Shaping a minibinder against a fish tumor necrosis factor family ligand

The starting design is a 74-residue minibinder that lays a helix, several strands and an aromatic-rich opening loop against tumor necrosis factor ligand superfamily member 13B, isoform X2, from Clupeocephala.

Target sequence: MGVQQSFLQLSANTKEQPFVRGNVTVIPWTVALHQGEAISSTGDRIIIQQEGFFMVFGQVLFQSPGTIMGHIVRSRGTSQRSTELLRCLQEMPQTNCANTCHTGGMVKLEREDELELVIPDRPQAQVSMDADSTFFGIIRLN

Starting design: DFFDYFDYYEVEDSSELTEEDKERARRQKEYAENDKDDLVVLMLFAKKDKNGNTIYLLFFKKDGKLYYTQLPKN

Predicted complex (target, then binder):
Amino acid sequence: MGVQQSFLQLSANTKEQPFVRGNVTVIPWTVALHQGEAISSTGDRIIIQQEGFFMVFGQVLFQSPGTIMGHIVRSRGTSQRSTELLRCLQEMPQTNCANTCHTGGMVKLEREDELELVIPDRPQAQVSMDADSTFFGIIRLN
Amino acid sequence: DFFDYFDYYEVEDSSELTEEDKERARRQKEYAENDKDDLVVLMLFAKKDKNGNTIYLLFFKKDGKLYYTQLPKN
Repeated sequence: MGVQQSFLQLSANTKEQPFVRGNVTVIPWTVALHQGEAISSTGDRIIIQQEGFFMVFGQVLFQSPGTIMGHIVRSRGTSQRSTELLRCLQEMPQTNCANTCHTGGMVKLEREDELELVIPDRPQAQVSMDADSTFFGIIRLN
Repeated sequence: DFFDYFDYYEVEDSSELTEEDKERARRQKEYAENDKDDLVVLMLFAKKDKNGNTIYLLFFKKDGKLYYTQLPKN
């Protein structure tokens, strides 16, 4: 049974800066690409409108020297309980202090699940807010 | 498996991509050169086809090589 491919790609919002929310740092996103009805977004979250299997992916370019950086992608359903879906960790060089951290994976998601990409426990992380360097995307597979 | 959902092609061997498309893909691959995972999804990118229709390319690195798939399927 064929349906139009649904996808959404969020890009770092060049007009804003990352901010701390509780114990995580959040990247302000803007919608770069959007097709179909199965996926929508609000603020810093992706919202699942139709259940299925999805490819979820993220890339963050960190500009923080000499540390270990990373991000997680997590979901929250109607129960309000968060589930970690994907995680990456990457060492940053001492000089030329930029390196990326990638996540990607297939996950089953339900209607009304909300996804977010967050940087845990690193309130001083420096992130490139360039759309080609820092993005958060999702593609419905079926 | 992710690849069961897509027809995919090696970027460098493609006759369908412009050189600009290939350069864009190579730049995205550079971000992932230090990533040792078997598969790294790089970026979704919009372009116009010959007829002016919008199509979307998904770039990814697989086993050290750069690939793309077209959405919707050709």

The binder's Phe2, Tyr5 and Phe6 cover a patch formed by the target's Met55, Met106 and Leu141. From the helix, Arg24 and Gln28 engage target Asp132, while Tyr31 rests on target Gln59, Thr100 and Ser133. The binder's strands lie across a largely hydrophobic target surface that includes Phe7, Leu33, Phe57, Phe135 and Ile139.

All structures and effects on binding here are computational judgments of a modelled interface, not measurements. Each design is compared with the current lead, initially the starting design. Substitutions are always in the binder, and target residues are marked as such.

Problem: What follows from Ser14 to Asp, Gln28 to Leu and Asn51 to Asp?

Solution: Predicted affinity is lower. Gln28 hydrogen-bonds to the backbone of target Asp132, which leucine's nonpolar side chain cannot do, and Tyr31 loses its packing against target Gln59 and Ser133. Loop positions 14 and 51 make no lasting contact either way, so the helix substitution is the likeliest cause.

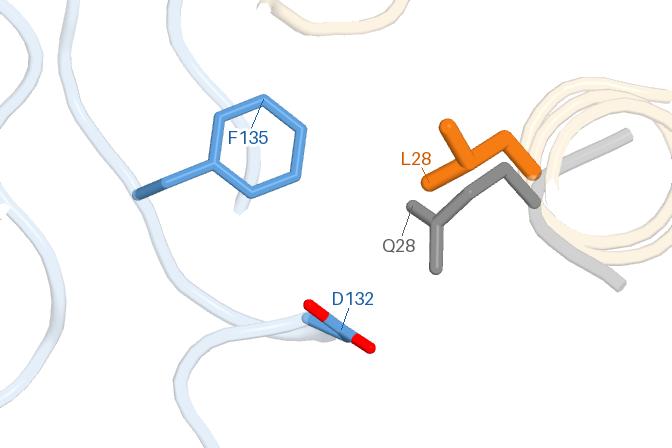
Gln28 to Leu beside target Asp132 and Phe135, with the old side chain gray, the new one orange and target residues blue. Dashes in these pictures mark polar contacts in a single prediction; some don't hold up in repeat predictions, and the text doesn't count them.

Problem: How does Met43 to Gly, in the first strand, fare?

Solution: Predicted binding is improved, and this becomes the current lead. Methionine packs against target Asp132 and Phe135, whereas glycine only grazes the surface, and Tyr31 gives up a hydrogen bond to target Ser133. These losses do not explain the gain, though removing bulk may let the strand settle more comfortably.

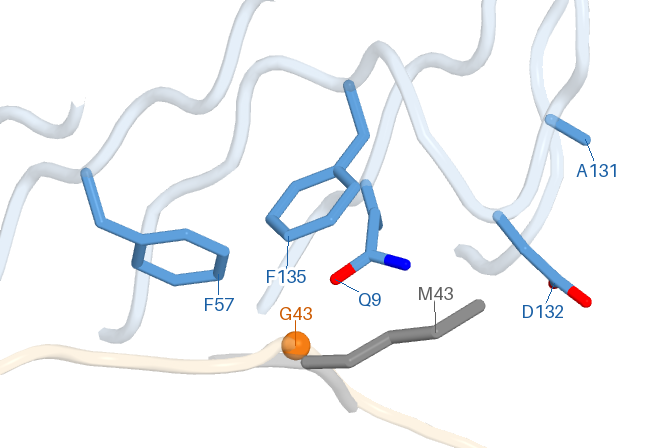
Met43 to Gly near target Gln9, Phe57, Asp132 and Phe135.

Problem: What do Tyr5 to Arg, Phe45 to Leu and Tyr56 to Phe do together?

Solution: The design underperforms badly in silico. Tyr5 lies on target Met106, Leu141 and Asn142, while arginine hardly reaches that patch, and Phe6 loses target Leu141 too. Position 45 stays peripheral and Phe56 keeps tyrosine's contacts, although Tyr31 loses target Gln59 and Asp132. Trading a ring for a charge on a greasy surface is a plausible culprit.

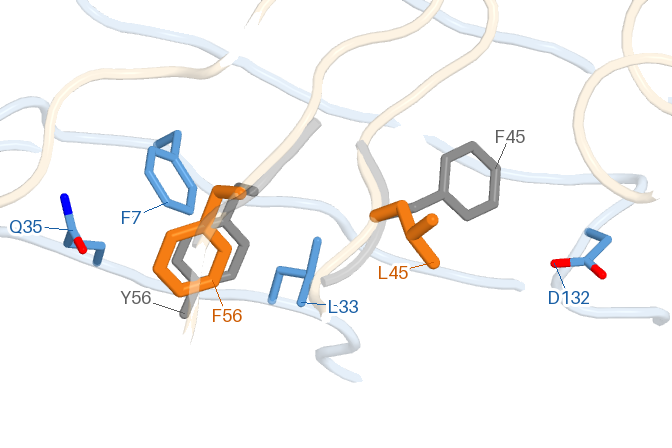
Tyr56 to Phe and Phe45 to Leu with target Phe7, Leu33, Gln35 and Asp132.

Problem: How does the model judge Asn34 to Leu, Gly43 to Tyr and Tyr56 to Phe?

Solution: Predicted affinity is much lower. Position 34 remains marginal, and Phe56 still meets target Phe7 and Leu33. Tyr43 adds a hydrogen bond to target Asp132 and packs on target Phe135, but binder Tyr31, Val40 and Val41 lose target Gln59, His102 and Phe57, respectively. Bulk at 43 may displace its neighbours.

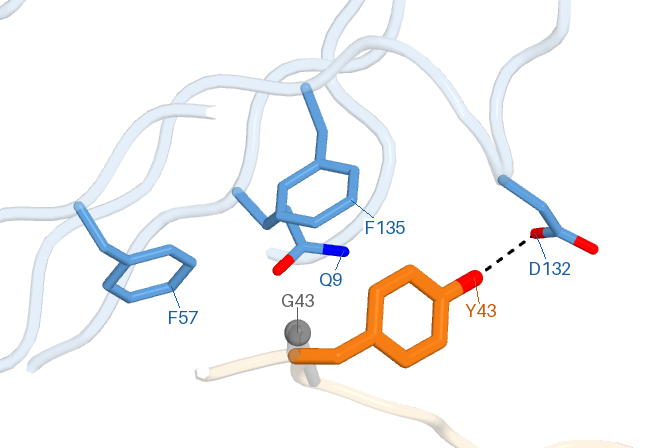
Gly43 to Tyr among target Gln9, Phe57, Asp132 and Phe135.

Problem: What comes of Phe45 to Leu, Ala46 to Gly and Leu71 to Trp?

Solution: Predicted binding is essentially unchanged. First-strand positions 45 and 46 only brush the target before and after. In the third strand, Trp71 keeps leucine's contact with target Ile139 and trades target Phe7 for packing and a hydrogen bond with target Gln5, apparently an even exchange.

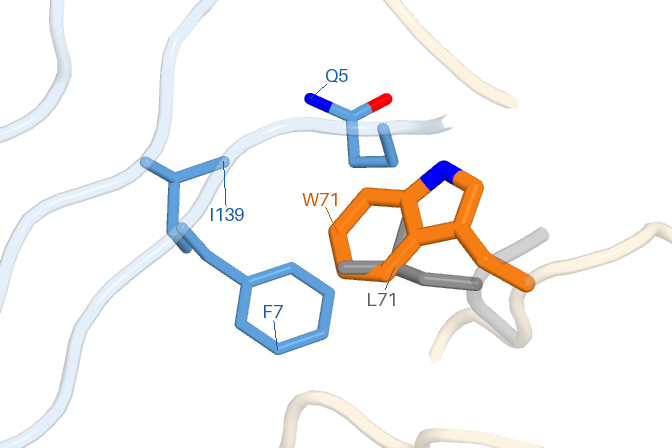
Leu71 to Trp beside target Gln5, Phe7 and Ile139.

Problem: What is the effect of Leu42 to Arg alone?

Solution: By the model, this design is far less likely to bind. Both side chains merely skim target His102 and Phe135, yet Tyr31 loses target Gln59 and Asp132, and Tyr5 loses target Asn142. Leucine may help position the surrounding interface, a job that suits a hydrophobic residue better than a charged one.

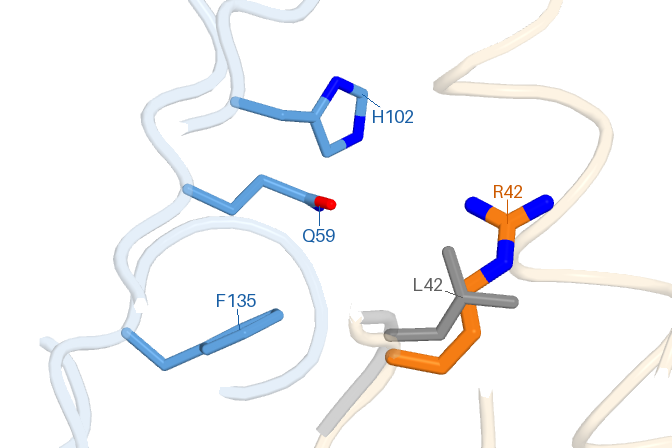
Leu42 to Arg near target Gln59, His102 and Phe135.

Problem: How do Asp1 to Gln, Tyr31 to Val and Leu42 to Arg perform?

Solution: Predicted binding is sharply reduced. Valine is too short to reproduce tyrosine's packing on target Gln59, Thr100, Asp132 and Ser133, and the backbone hydrogen bond to target Thr100 disappears. Binder Arg27 gains a salt bridge to target Asp132, while position 1 stays marginal. Since Arg42 alone does heavy damage, valine's share is unknown.

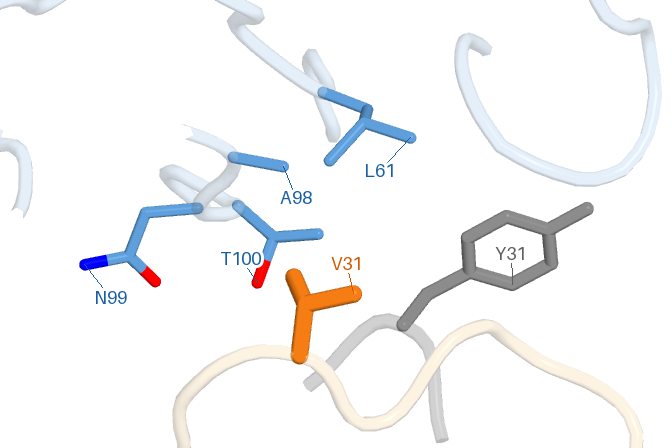
Tyr31 to Val near target Leu61, Asn99 and Thr100, with the old binder laid onto the new pose.

Problem: What happens with Tyr5 to Phe, Tyr31 to Trp and Gly43 to Tyr?

Solution: Predicted affinity falls a long way. Phe5 keeps the hydrophobic patch but loses target Asn142. Trp31 holds target Thr100 and reaches target Leu61, abandoning target Gln59, Asp132 and Ser133. Tyr43 again bonds to target Asp132. The enlarged rings may crowd this region, though no substitution is isolated.

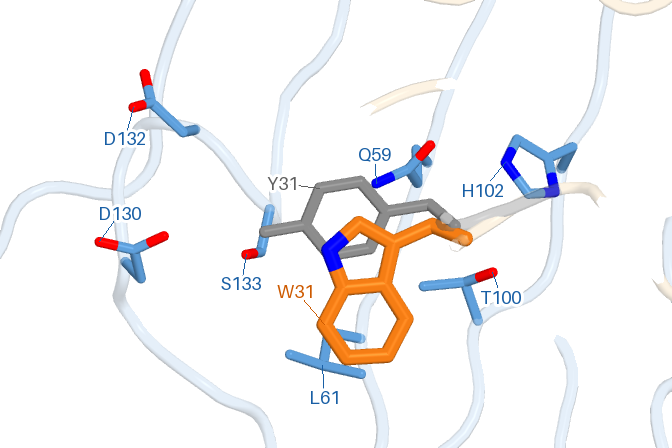
Tyr31 to Trp among target Gln59, Leu61, Thr100, Asp132 and Ser133.

Problem: Does Leu58 to Phe, in the second strand, make a difference?

Solution: Predicted affinity is about the same. The ring retains leucine's contact with target Ile139 and adds target Phe57, while Tyr31 loses its backbone hydrogen bond to target Thr100. This hydrophobic spot seems to accept extra size without rewarding it.

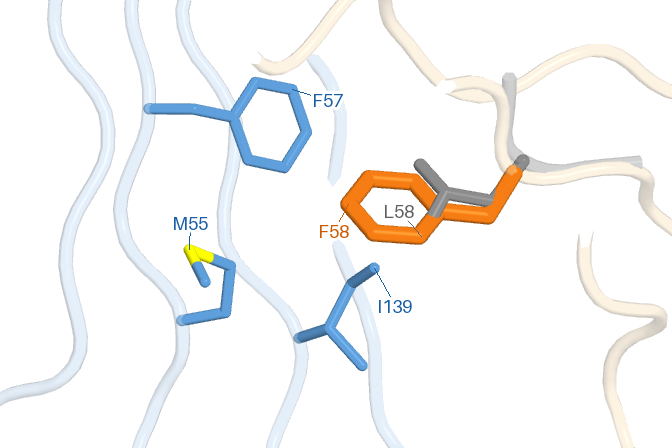
Leu58 to Phe with target Met55, Phe57 and Ile139.

Problem: What results from Leu42 to Thr, Tyr56 to Glu and Leu71 to Pro?

Solution: The design underperforms by a wide margin in silico. Glu56 loses target Leu33 and sets a charge against target Phe7. Pro71 makes a backbone hydrogen bond to target Gln5 but surrenders packing on target Phe7 and Ile139. Thr42 hardly meets the target, and Tyr31 and Tyr5 shed the same contacts as with Arg42. Any of these could contribute, and proline may also distort its strand.

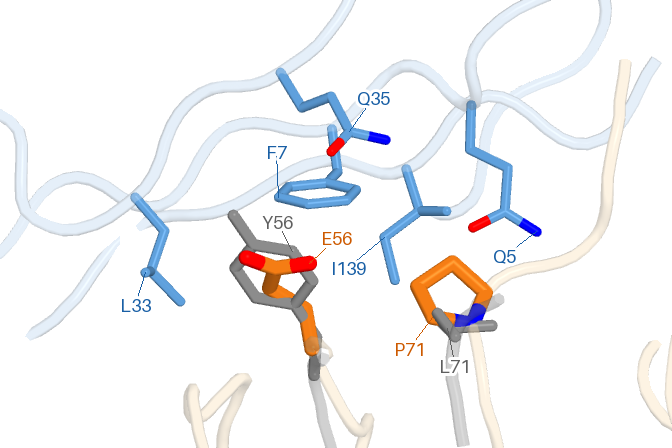
Leu71 to Pro and Tyr56 to Glu near target Gln5, Phe7, Leu33 and Ile139, with the old binder laid onto the new pose.

Problem: Where do Tyr5 to Phe, Gln28 to Ile and Tyr31 to Arg take the design?

Solution: Predicted binding is greatly reduced. Arg31 forms a salt bridge with target Asp130 and hydrogen bonds to target Asp132 and Ser133, but tyrosine's packing is gone. Ile28 loses the bond to target Asp132, and Phe5 loses target Asn142. The new polar links apparently cannot offset the combined losses.

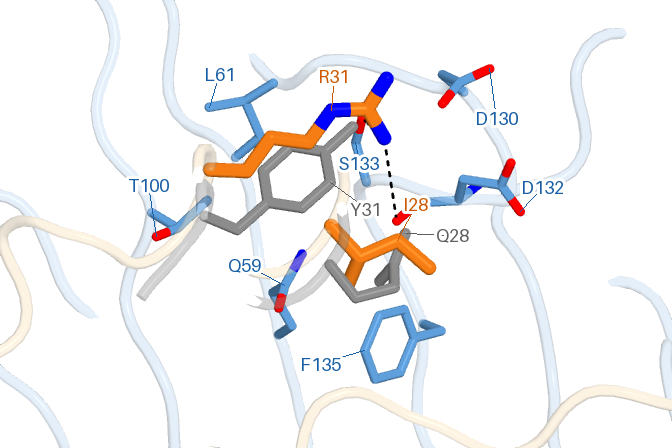
Tyr31 to Arg and Gln28 to Ile near target Gln59, Thr100, Asp130, Asp132 and Ser133.

Problem: What do Asp35 to Ser, Val41 to Ile and Lys73 to Thr bring?

Solution: This design outperforms the current lead in silico and replaces it. Ser35 gives up aspartate's hydrogen bond to target His102, and Thr73 lightly meets target Gln4 and Gln35, where lysine had no stable contact. Ile41 keeps valine's partners, target Met55 and Phe57, and its extra carbon may fill that surface better. Leu44 gains packing on target Gln9 and Phe57, but so it does in unimproved designs. No single substitution can take the credit.

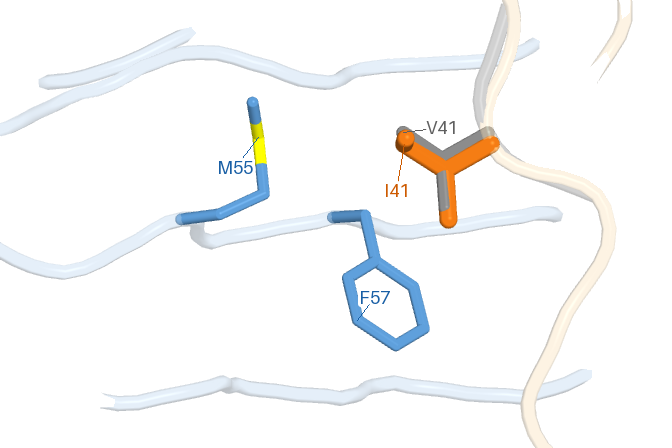
Val41 to Ile against target Met55 and Phe57.

Problem: How does Asp1 to Ser affect the design?

Solution: Predicted binding is unchanged. Either residue only grazes target Met106, so the charge at the chain's tip seems to matter little.

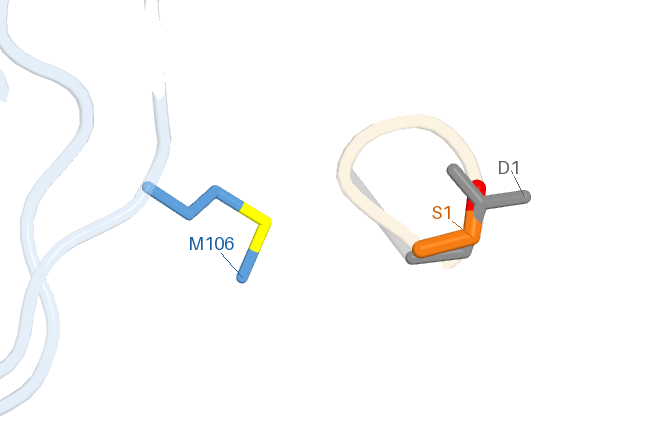
Asp1 to Ser near target Met106.

Problem: What about Asn34 to Glu, in the loop after the helix?

Solution: The design is about as likely to bind, by the model. In the current lead, Asn34 hydrogen-bonds to target Asn99. Glutamate keeps that link, and its added length and charge appear neutral.

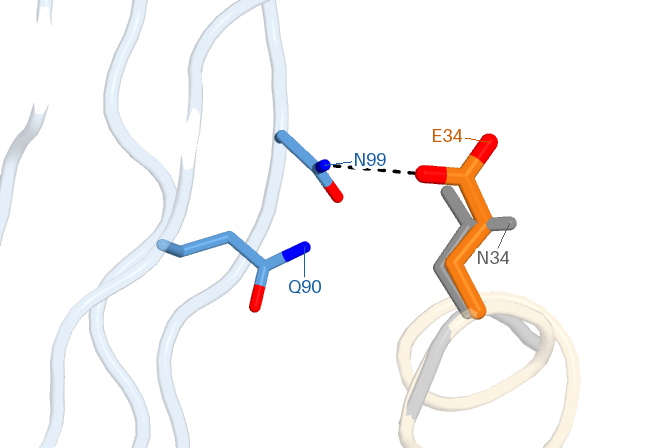
Asn34 to Glu near target Gln90 and Asn99.

Problem: How does Leu71 to Met compare?

Solution: Predicted affinity holds level. Methionine preserves packing on target Gln5 and Phe7 and adds target Ile139. As with tryptophan, another sizeable hydrophobic side chain seems to serve equally well.

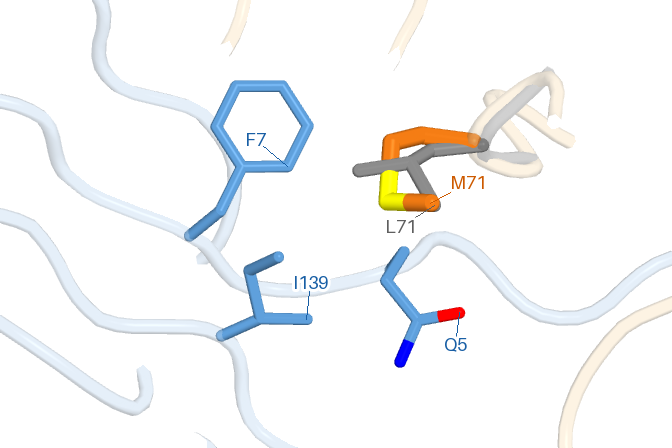
Leu71 to Met with target Gln5, Phe7 and Ile139.

Problem: What does Leu58 to Met do?

Solution: It performs on a par with the current lead in silico. Methionine sits on target Ile139 just as leucine does, suggesting again that exact shape matters little here.

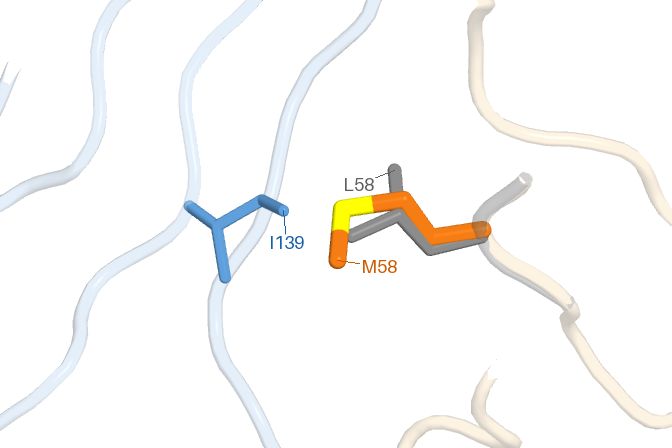
Leu58 to Met against target Ile139.

The best design overall carries Met43 to Gly, Asp35 to Ser, Val41 to Ile and Lys73 to Thr. It far outperforms the starting design in silico, and its interface is confidently predicted.

Final design: DFFDYFDYYEVEDSSELTEEDKERARRQKEYAENSKDDLVILGLFAKKDKNGNTIYLLFFKKDGKLYYTQLPTN

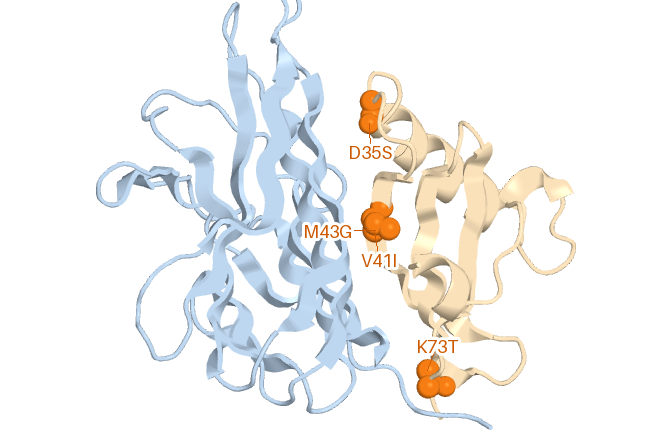
The whole final complex, with the target pale blue, the binder pale orange and side chains that differ from the start as orange spheres.

The predictions favor hydrophobic cover for this target's strands. Binder Phe2, Tyr5 and Phe6 occupy the patch around target Met106 and Leu141. Ile41 covers target Met55 and Phe57, Leu44 packs on target Phe7, Phe57 and Ile139 while its backbone bonds to target Gln9, and Tyr56 lies on target Phe7 and Leu33. Positions 58 and 71 accept several sizeable hydrophobic side chains.

On the more polar side, the predictions favor Gln28 bonding to the backbone of target Asp132 and Tyr31 packing among target Gln59, Thr100, Asp132 and Ser133. Every design that underperforms either replaces Tyr31 or loses its contact with target Gln59.

The clearest lessons, from single substitutions, are to prefer glycine over methionine at 43 and to keep leucine rather than arginine at 42. Combined substitutions argue more tentatively against charges at 5 and 56, nonpolar residues at 28, tyrosine at 43 and proline at 71. Extra contacts alone do not ensure higher predicted affinity, especially when existing packing is lost to make them.